Shaping a nanobody against a BrnT family toxin

How does a protein cover exposed aromatic rings and prolines without stranding the charged groups around them? Burying a greasy surface is favorable, but taking water from a charge is costly unless a partner replaces it. That is the problem facing a nanobody at this site on a BrnT family toxin from an Anaerolineales bacterium. The structures and binding effects below may be plausible, but all are computed and none is measured.

The target sequence, possibly one domain of the protein, is MEFEWDEQKAQGNILKHRIHFRQVIPAFFDPFRLEYADPEQSEERIRLIGQVQGRIVFVVYTWRGDAVRIISARKATKDEREKYNAG

The starting nanobody is EVQLQASGGGLVQPGGSLRLSCAASGITVRDYAMSWYRQAPGKQREVVATILSERLIVYQDSVEGRFTISRDMAKNTVYLQMNSLKPEDTAVYFCNAISLRRFDENYWGQGTQVTVSS

Co-folded model of the target and the binder:
């Protein structure tokens, strides 16, 4: 499986959220992650709430063929962490 | 058909070391994201370490520098070397495998107890 992203968006994400997209890759392999479609976007984007290094992150991604394209990543909000912990 | 057998737990004094093993059958560890999780009494299961490839290894902040995840392709086994153990490392440790090709193949091993106490 391959992960990809726009390098300028990745740099902007570091400046805004202090998270590089590479750092959230393990959240995709969190067996307790939550995923749901983004109803405000065209059908392609997926929201993920998952754990990395004991921290809960919120990731937006889309499929590009067999690759995952990361669009944005940030720390989860309190409400998102509560959703994650409630299952 | 798929089995992950975790072993190597035990009782150890603070500052001690243990090596956990997760022997896999029915899958090839090269094709899976292999993780160690742990669960202390009354707490949720939490990730300890994940190996996706030799170049992509991730640790929980509280264990980085003390724990090392590795794998042996010939033995189809994943290891967790735990050094400088602390009482807060006391937990049941679980091995997990998620397919690198499609994240919805998810396998758990049985737990192995690690107890760190005087």
């Amino acid at each position: 499986m391959e992960f990809e992203w726009d390098e300028q968006k990745a740099q902007g994400n570091i400046l805004k959220h202090r998270i590089h997209f590479r750092q959230v890759i393990p959240a995709f392999f969190d067996p307790f992650r939550l995923e749901y479609a983004d109803p405000e976007q065209s059908e392609e984007r997926i929201r993920l709430i998952g754990q990395v290094q004991g921290r809960i992150v919120f990731v937006v991604y889309t499929w590009r063929g067999d690759a995952v394209r990361i669009i944005s990543a940030r720390k989860a909000t309190k409400d998102e962490r509560e959703k994650y912990n409630a299952g | 058909e798929v089995q992950l057998q975790a072993s190597g737990g035990g009782l150890v004094q603070p500052g001690g070391s243990l090596r956990l093993s997760c022997a896999a059958s029915g899958i090839t560890v090269r094709d899976y994201a292999m993780s160690w999780y742990r669960q202390a009494p009354g707490k949720q299961r939490e990730v300890v370490a994940t190996i996706l490839s030799e170049r992509l290894i991730v640790y929980q902040d509280s264990v980085e520098g003390r724990f090392t995840i590795s794998r042996d392709m010939a033995k189809n086994t994943v290891y967790l070397q735990m050094n400088s153990l602390k009482p807060e490392d006391t937990a049941v440790y679980f091995c997990n495998a998620i397919s690198l090709r499609r994240f919805d193949e998810n396998y758990w091993g049985q737990g192995t107890q690690v107890t760190v106490s005087s």

Numbering runs sequentially along each chain, not by an antibody scheme. Every substitution is in the binder, and each mutant is made from and compared with the incumbent, the best design so far.

Does Ala33Val/Leu56Ile/Val58Ile give the target a stronger partner? Ala33, in CDR1, rests on target Phe29. In CDR2, Val58 lies against target Pro26 and Gln53, while Leu56 has no lasting contact. No, the predicted partner is far weaker. No reliable complex emerges, so crowding by the enlarged side chains at 33 and 58 is only a guess.

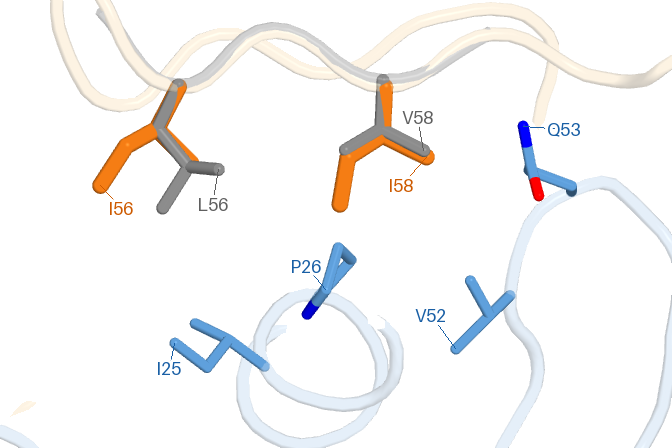
Val58Ile and Leu56Ile are laid onto the incumbent's pose near target Ile25, Pro26 and Gln53, with old side chains gray, new ones orange and target residues blue. Throughout, dashed lines are the polar contacts of just the one model drawn; the discussion ignores those that don't recur across predictions.

What is the net effect of Tyr59Trp/Ser99Thr/Phe103Ile? Tyr59, in CDR2, makes a backbone hydrogen bond with target Gln53. In CDR3, Ser99 grazes target Phe29, and Phe103 nestles among target Met1, Phe28, Phe29, Trp63 and Val68, with a backbone hydrogen bond to Arg33. A large loss of binding is predicted, with no dependable pose. Isoleucine may replace the ring poorly, but the other substitutions could equally be responsible.

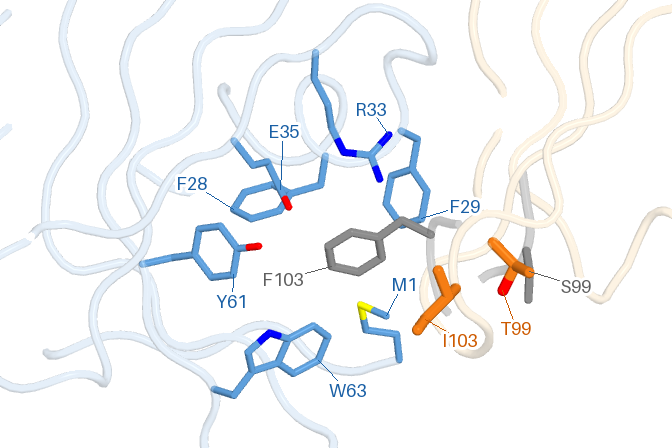
Phe103Ile and Ser99Thr are laid onto the incumbent's pose near target Phe28, Phe29 and Trp63.

Is Ala33Ile/Tyr59Gln/Asn96Phe an upgrade? Ala33 and Tyr59 meet target Phe29 and Gln53, and Asn96 of CDR3 touches target Pro31. No, it is a steep computed downgrade, and the binder cannot be placed with confidence. Isoleucine and phenylalanine suit a nonpolar surface chemically, but there may be no room for them.

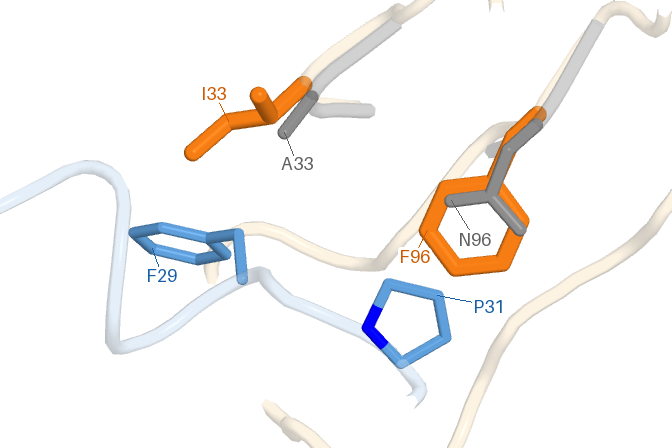
Asn96Phe and Ala33Ile appear with target Phe29 and Pro31.

Is Leu52Ile/Phe103Arg/Asp104Val a good idea or a bad one? Leu52, in CDR2, leans on target Phe29, Phe103 sits among the target's aromatic rings, and Asp104 has no regular partner. A good idea: predicted affinity rises, and this becomes the incumbent. Ile52 reaches target Pro26 as well as Phe29, Val104 brushes target Arg33, and binder Leu100 picks up target Met1. Arg103 holds no steady contact, and binder Val47 leaves target Gln51. Wider nonpolar coverage may explain the gain, and the ring at 103 appears dispensable.

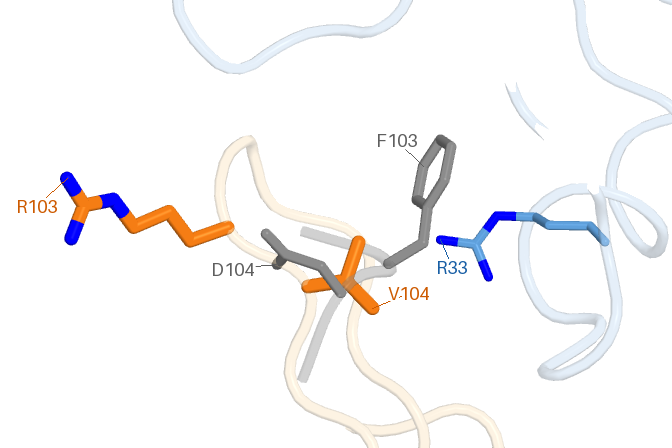
Phe103Arg and Asp104Val appear near target Arg33, with the old binder laid onto the mutant's pose.

How does Ala33Lys/Leu100Thr/Arg101Asn affect recognition? Ala33 touches target Phe29, Leu100 covers target Met1, Phe3, Phe28 and Phe29, and Arg101 skims target Met1 and Trp63. Modelled recognition suffers badly, and no convincing pose is found. A charge at 33 and a small polar residue at 100 probably both suit this greasy surface poorly.

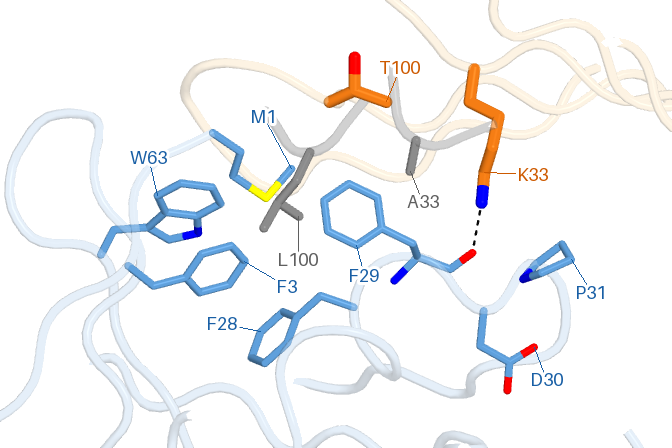
Leu100Thr and Ala33Lys appear with target Met1, Phe3, Phe28 and Phe29.

Does Arg55Asp/Val58Ser/Ile98Val make a stronger partner? Binder Arg55, in CDR2, has no steady contact, Val58 meets target Pro26 and Gln53, and Ile98 spans target Phe29 and Pro31. No, the predicted partner is about equivalent, so the incumbent stays. Val98 keeps the same neighbors, Asp55 gains a backbone hydrogen bond with target Arg22, and binder Val47 regains target Gln51. Ser58 only grazes its partners, so small gains and losses may cancel.

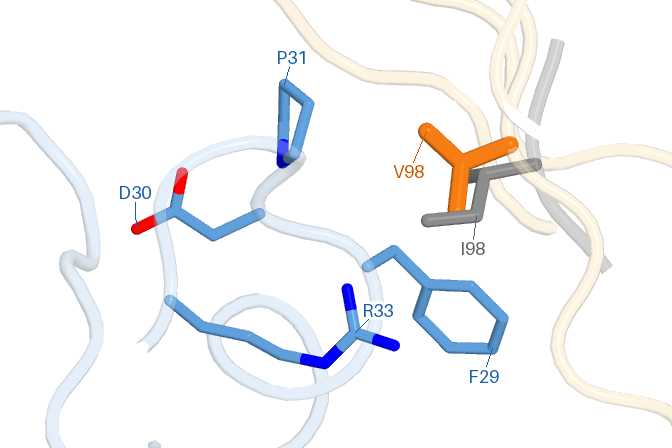
Ile98Val appears with target Phe29, Asp30 and Pro31.

What does Ile52Val/Tyr59Pro/Arg102Tyr do to binding overall? Ile52 covers target Pro26 and Phe29, Tyr59 has its backbone bond to target Gln53, and Arg102 lies on target Trp63. The computed result is a large net loss. The shorter Val52 misses Pro26, Tyr102 finds no steady partner, and binder Tyr37 leaves target Phe32. Pro59, which has no backbone NH, loses the hydrogen bond. These losses seem to outweigh new contacts from binder Gln60 to target Gln53 and from binder Arg103 to target Glu35.

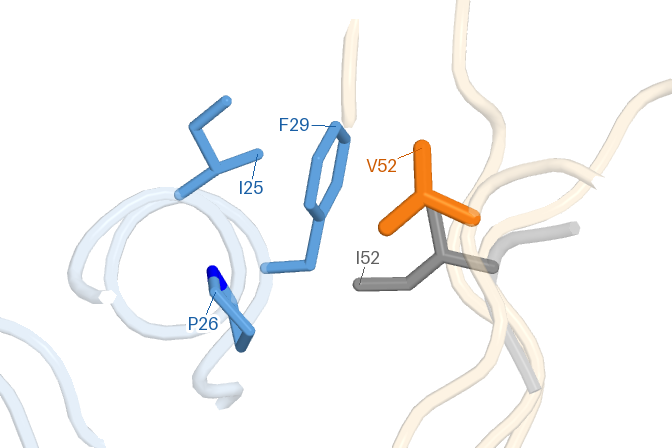
Ile52Val appears with target Ile25, Pro26 and Phe29.

Is Ala33Leu/Val58Tyr/Leu100Arg an upgrade? Ala33 and Leu100 share target Phe29, and Val58 sits by target Pro26 and Gln53. No, a severe downgrade is predicted, without a trustworthy pose. All three side chains grow and one gains a charge, so crowding and the cost of burying that charge are both plausible causes.

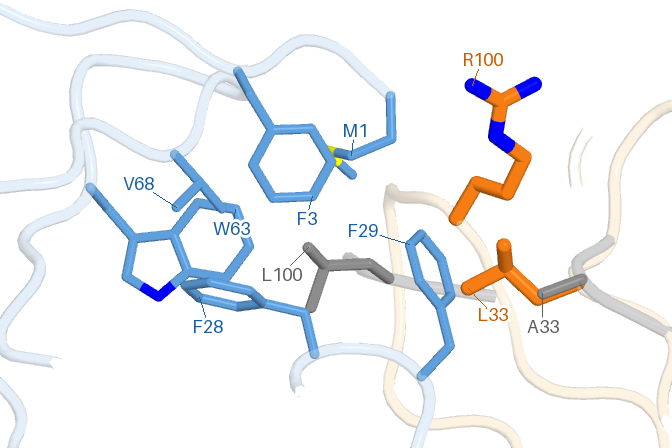
Leu100Arg and Ala33Leu are laid onto the incumbent's pose near target Phe3, Phe28 and Phe29.

Is Arg55Asp/Ile98Val/Leu100Tyr a good idea? Binder Arg55 is unengaged, Ile98 touches target Phe29 and Pro31, and Leu100 rests on target Met1, Phe3, Phe28 and Phe29. Yes, expected affinity rises, and all three substitutions enter the incumbent. Tyr100 lies among target Phe28, Phe29, Arg33, Trp63 and Val68, and hydrogen bonds to target Glu35 and Tyr61. Asp55 stays unengaged and Val98 keeps the old contacts. The likeliest contributor is therefore tyrosine, whose ring and hydroxyl suit a nonpolar pocket with a polar edge.

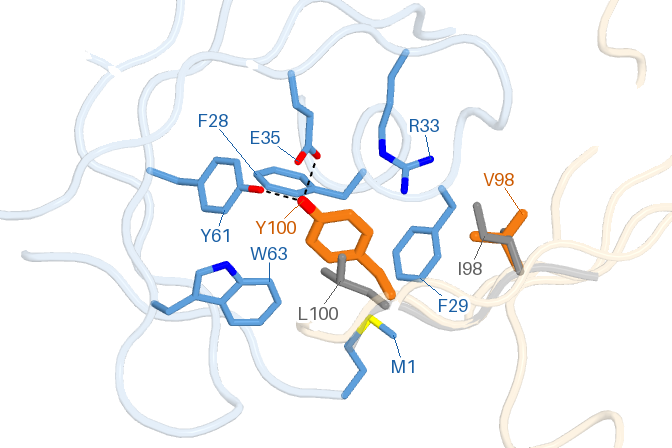
Leu100Tyr and Ile98Val appear with target Phe29, Glu35, Tyr61 and Trp63.

What does Val58Ile/Tyr100Phe/Arg101Asn do to recognition? Val58 touches target Pro26 and Gln53, Tyr100 bonds to target Glu35 and Tyr61, and Arg101 skims target Met1 and Trp63. Recognition suffers in the prediction. Ile58 and Asn101 keep their predecessors' contacts, though binder Leu56 slips off target Ile25. Phe100 occupies the pocket but loses both hydrogen bonds, suggesting that a ring here benefits from a hydroxyl.

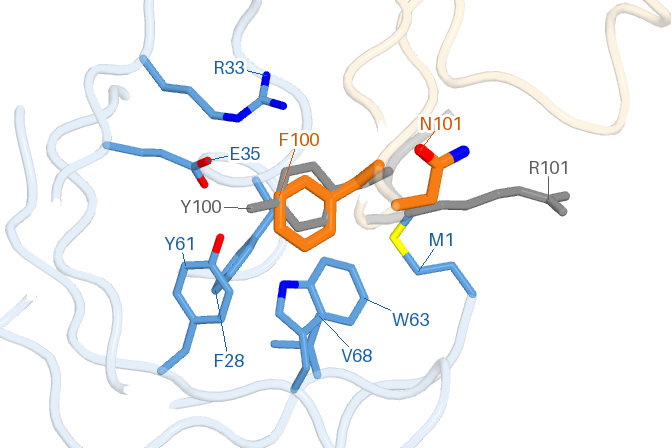
Tyr100Phe and Arg101Asn appear with target Glu35, Tyr61 and Trp63.

Does the target find a stronger partner in Val58Tyr/Val104Gly/Asn106Tyr? Val58 meets target Pro26 and Gln53, while Val104 and Asn106 of CDR3 lightly touch target Arg33 and Pro31, respectively. No, the modelled partner is much weaker and has no clear placement. Tyrosine again looks too bulky for 58, though glycine could also loosen CDR3.

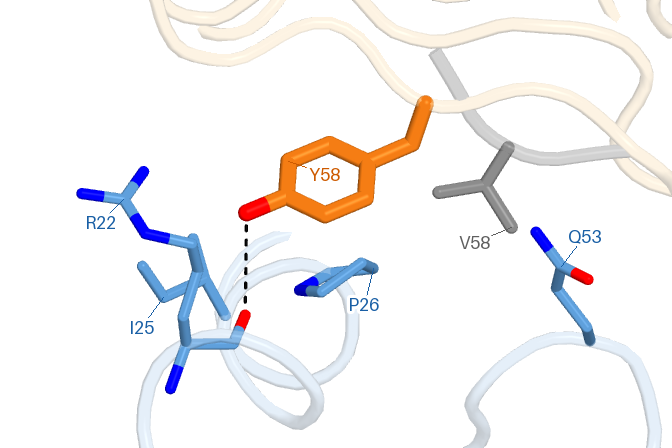
Val58Tyr appears with target Arg22, Ile25, Pro26 and Gln53.

What is the net effect of Ile52Arg/Tyr100Asn/Arg102Met? Ile52 covers target Pro26 and Phe29, Tyr100 fills the pocket, and Arg102 lies on target Trp63 while bonding to the backbone of Gly65. A heavy loss is predicted, and the pose is uncertain. Polar replacements at 52 and 100 probably give up the nonpolar cover on Phe29.

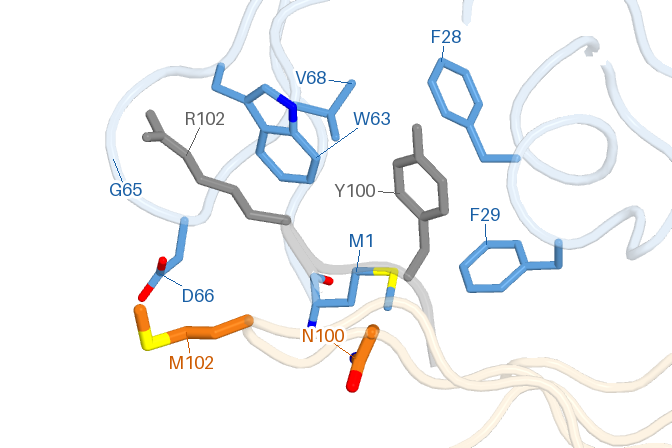
Tyr100Asn and Arg102Met are laid onto the incumbent's pose near target Phe29, Trp63 and Gly65.

Is Ile52Phe/Tyr100Asn/Asn106Ile an upgrade? Ile52 and Tyr100 both touch target Phe29, and Asn106 brushes target Pro31. No, it is a large computed downgrade, again with no reliable complex. Asn100 is shared with the previous mutant, which makes it a suspect and leaves the effect of a ring at 52 unresolved.

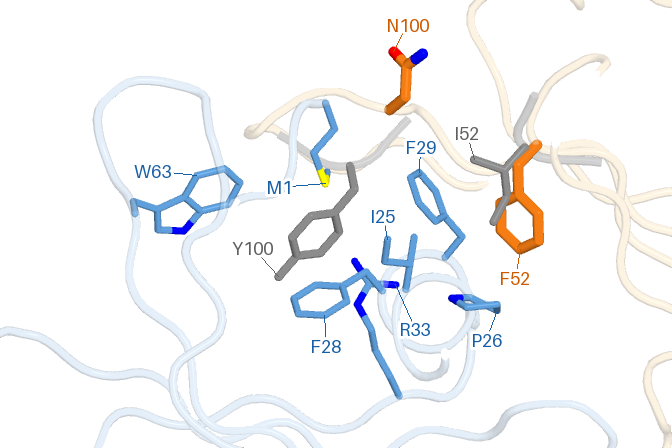
Tyr100Asn and Ile52Phe appear with target Pro26, Phe28 and Phe29.

Is Val58Glu/Asn96Thr/Val104Pro a good idea or a bad one? Val58 lies against target Pro26 and Gln53, while Asn96 and Val104 graze target Pro31 and Arg33. Neither, really: predicted binding holds steady, and the incumbent remains. Glu58 hydrogen bonds to Gln53, Thr96 settles on Pro31, Pro104 still grazes Arg33, and the framework adds contacts with target Asp30, Phe32 and Asn85. However, binder Ile52 and Leu56 leave target Pro26 and Ile25, and Tyr100 packs less against Glu35. The exchange appears even.

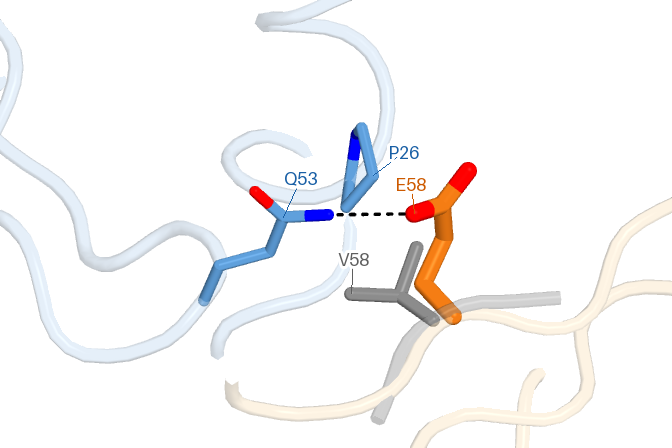
Val58Glu appears with target Pro26 and Gln53.

How well does Ala33Asp/Leu56Met/Arg102Thr recognize the target? Ala33 touches target Phe29, Leu56 touches target Ile25, and Arg102 meets target Trp63 and Gly65. Predicted recognition is far poorer, with no credible pose. A carboxylate pressed against Phe29 is a likely liability, though it is not tested alone.

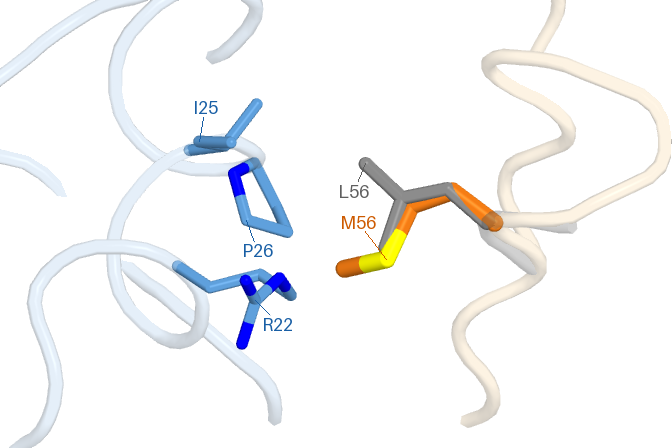
Leu56Met is laid onto the incumbent's pose near target Arg22, Ile25 and Pro26.

Does Tyr59Arg/Tyr100Trp/Arg102Leu make a stronger partner? Tyr59 bonds through its backbone to target Gln53, Tyr100 to target Glu35 and Tyr61, and Arg102 to target Gly65. No, a far weaker one is expected, and its placement is unresolved. Tryptophan may overfill the pocket, but every other replacement of Tyr59 has also accompanied a large predicted loss.

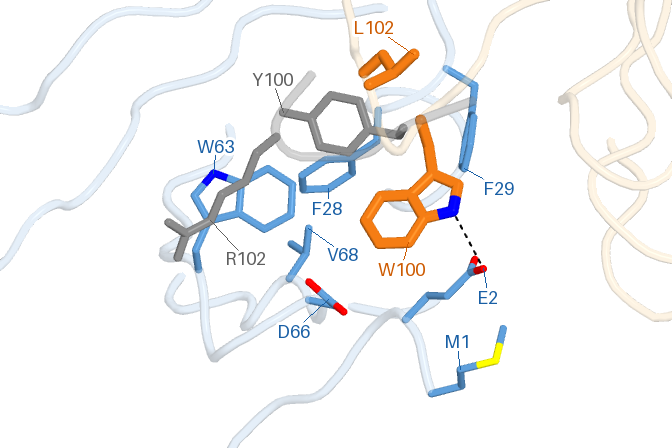
Tyr100Trp and Arg102Leu appear with target Phe28, Phe29 and Trp63.

What is the net effect of Val58Ser/Tyr100Leu/Arg102Asn? Val58 meets target Pro26 and Gln53, Tyr100 occupies the pocket with its hydrogen bonds, and Arg102 holds target Trp63 and Gly65. A large gain is predicted, making this the incumbent. The pose shifts: Leu100 rests on target Phe29 and bonds backbone to backbone with target Met1, Ser58 keeps Pro26, and Asn102 has no steady contact. Binder Val47 and Asp55 gain backbone hydrogen bonds with target Gln51 and Arg22, while Tyr59 loses its own. Ser58 and Leu100 have each appeared before, so the benefit may lie in Asn102 or in the combination letting the binder reseat.

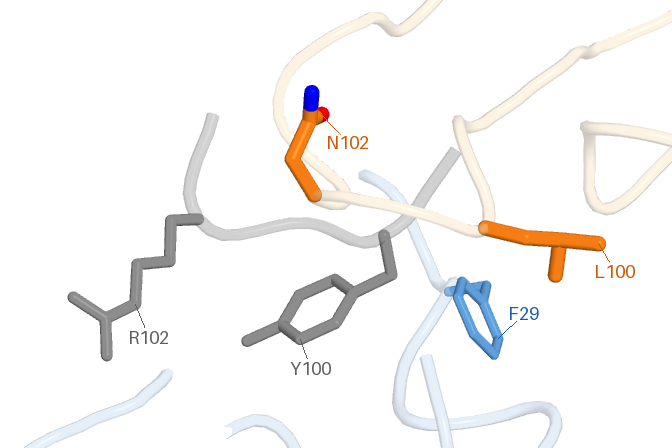
Tyr100Leu and Arg102Asn appear near target Phe29, with the old binder laid onto the mutant's pose.

Is Leu56Lys/Ser99Thr/Leu100Ser an upgrade? Leu56 touches target Ile25, Ser99 skims target Phe29, and Leu100 engages target Phe29 and Met1. No, it is a sharp predicted downgrade. Thr99 changes little, but Lys56 leaves Ile25, and Ser100 keeps the backbone bond while losing Phe29. Binder Ile52, Asp55 and Val98 also lose contacts. Backbone bonding apparently cannot make up for lost nonpolar packing.

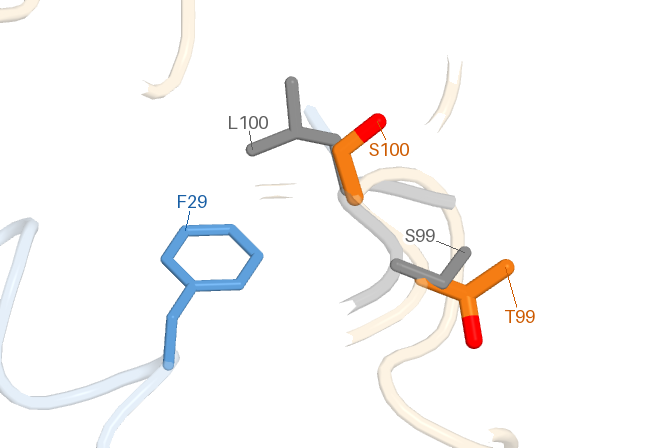
Leu100Ser and Ser99Thr appear with target Phe29.

Is Ser99Lys/Leu100Phe/Arg103His a good idea? Ser99 and Leu100 flank target Phe29. Arg103 now lies along target Met1, Phe28, Phe29 and the like-charged Arg33, with a salt bridge to target Glu35 and hydrogen bonds to Tyr61 and the Phe28 backbone. No, computed binding drops steeply. Phe100 enters the pocket but loses the backbone bond to Met1, Lys99 and His103 have no steady contacts, and Ser58 leaves target Pro26. A plain ring probably cannot replace arginine's polar network.

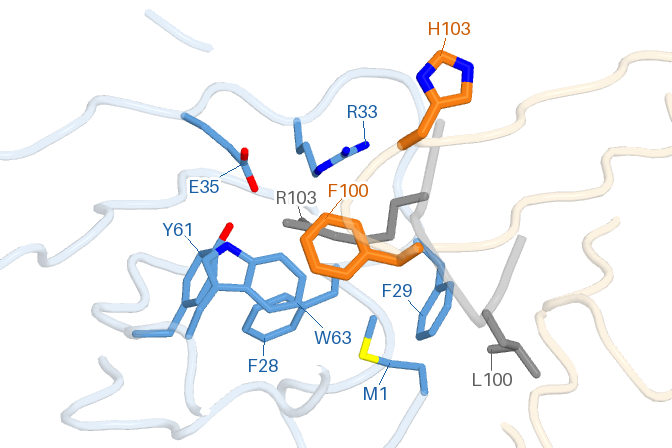
Ser99's neighboring substitutions Leu100Phe and Arg103His appear near target Phe28, Arg33, Glu35 and Tyr61, with the old binder laid onto the mutant's pose.

The best design overall is Leu52Ile/Arg55Asp/Val58Ser/Ile98Val/Arg102Asn/Phe103Arg/Asp104Val, predicted to bind far better than the start through a confidently modelled interface. Its sequence is EVQLQASGGGLVQPGGSLRLSCAASGITVRDYAMSWYRQAPGKQREVVATIISEDLISYQDSVEGRFTISRDMAKNTVYLQMNSLKPEDTAVYFCNAVSLRNRVENYWGQGTQVTVSS

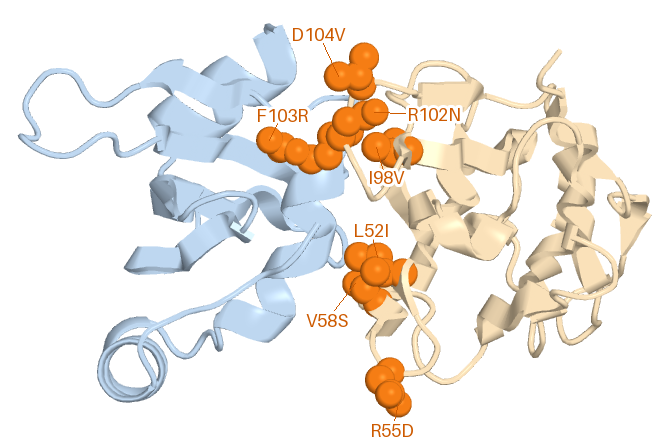
The final complex shows the target in pale blue and the binder in pale orange, with side chains that differ from the start as orange spheres.

The predictions favor a close nonpolar cover over target Ile25, Pro26, Phe29, Pro31 and Phe32. Binder Ala33, Ile52, Val98 and Leu100 surround Phe29, Leu56 covers Ile25, and framework Tyr37 and Trp108 lie on Pro31 and Phe32. The pocket edged by target Glu35 and Tyr61 favors a side chain that both packs and hydrogen bonds, either Tyr100 or, in the best design, Arg103 with leucine at 100. Backbone hydrogen bonds from binder Val47, Asp55, Asp61 and Leu100 secure the rim, and small polar residues serve at 58 and 102.

The predictions disfavor anything larger than alanine at binder position 33, tyrosine at 58, replacing Tyr59, a charge at 52 or 56, and small polar residues at 100. Because substitutions always come in groups, these are patterns across mutants rather than isolated effects.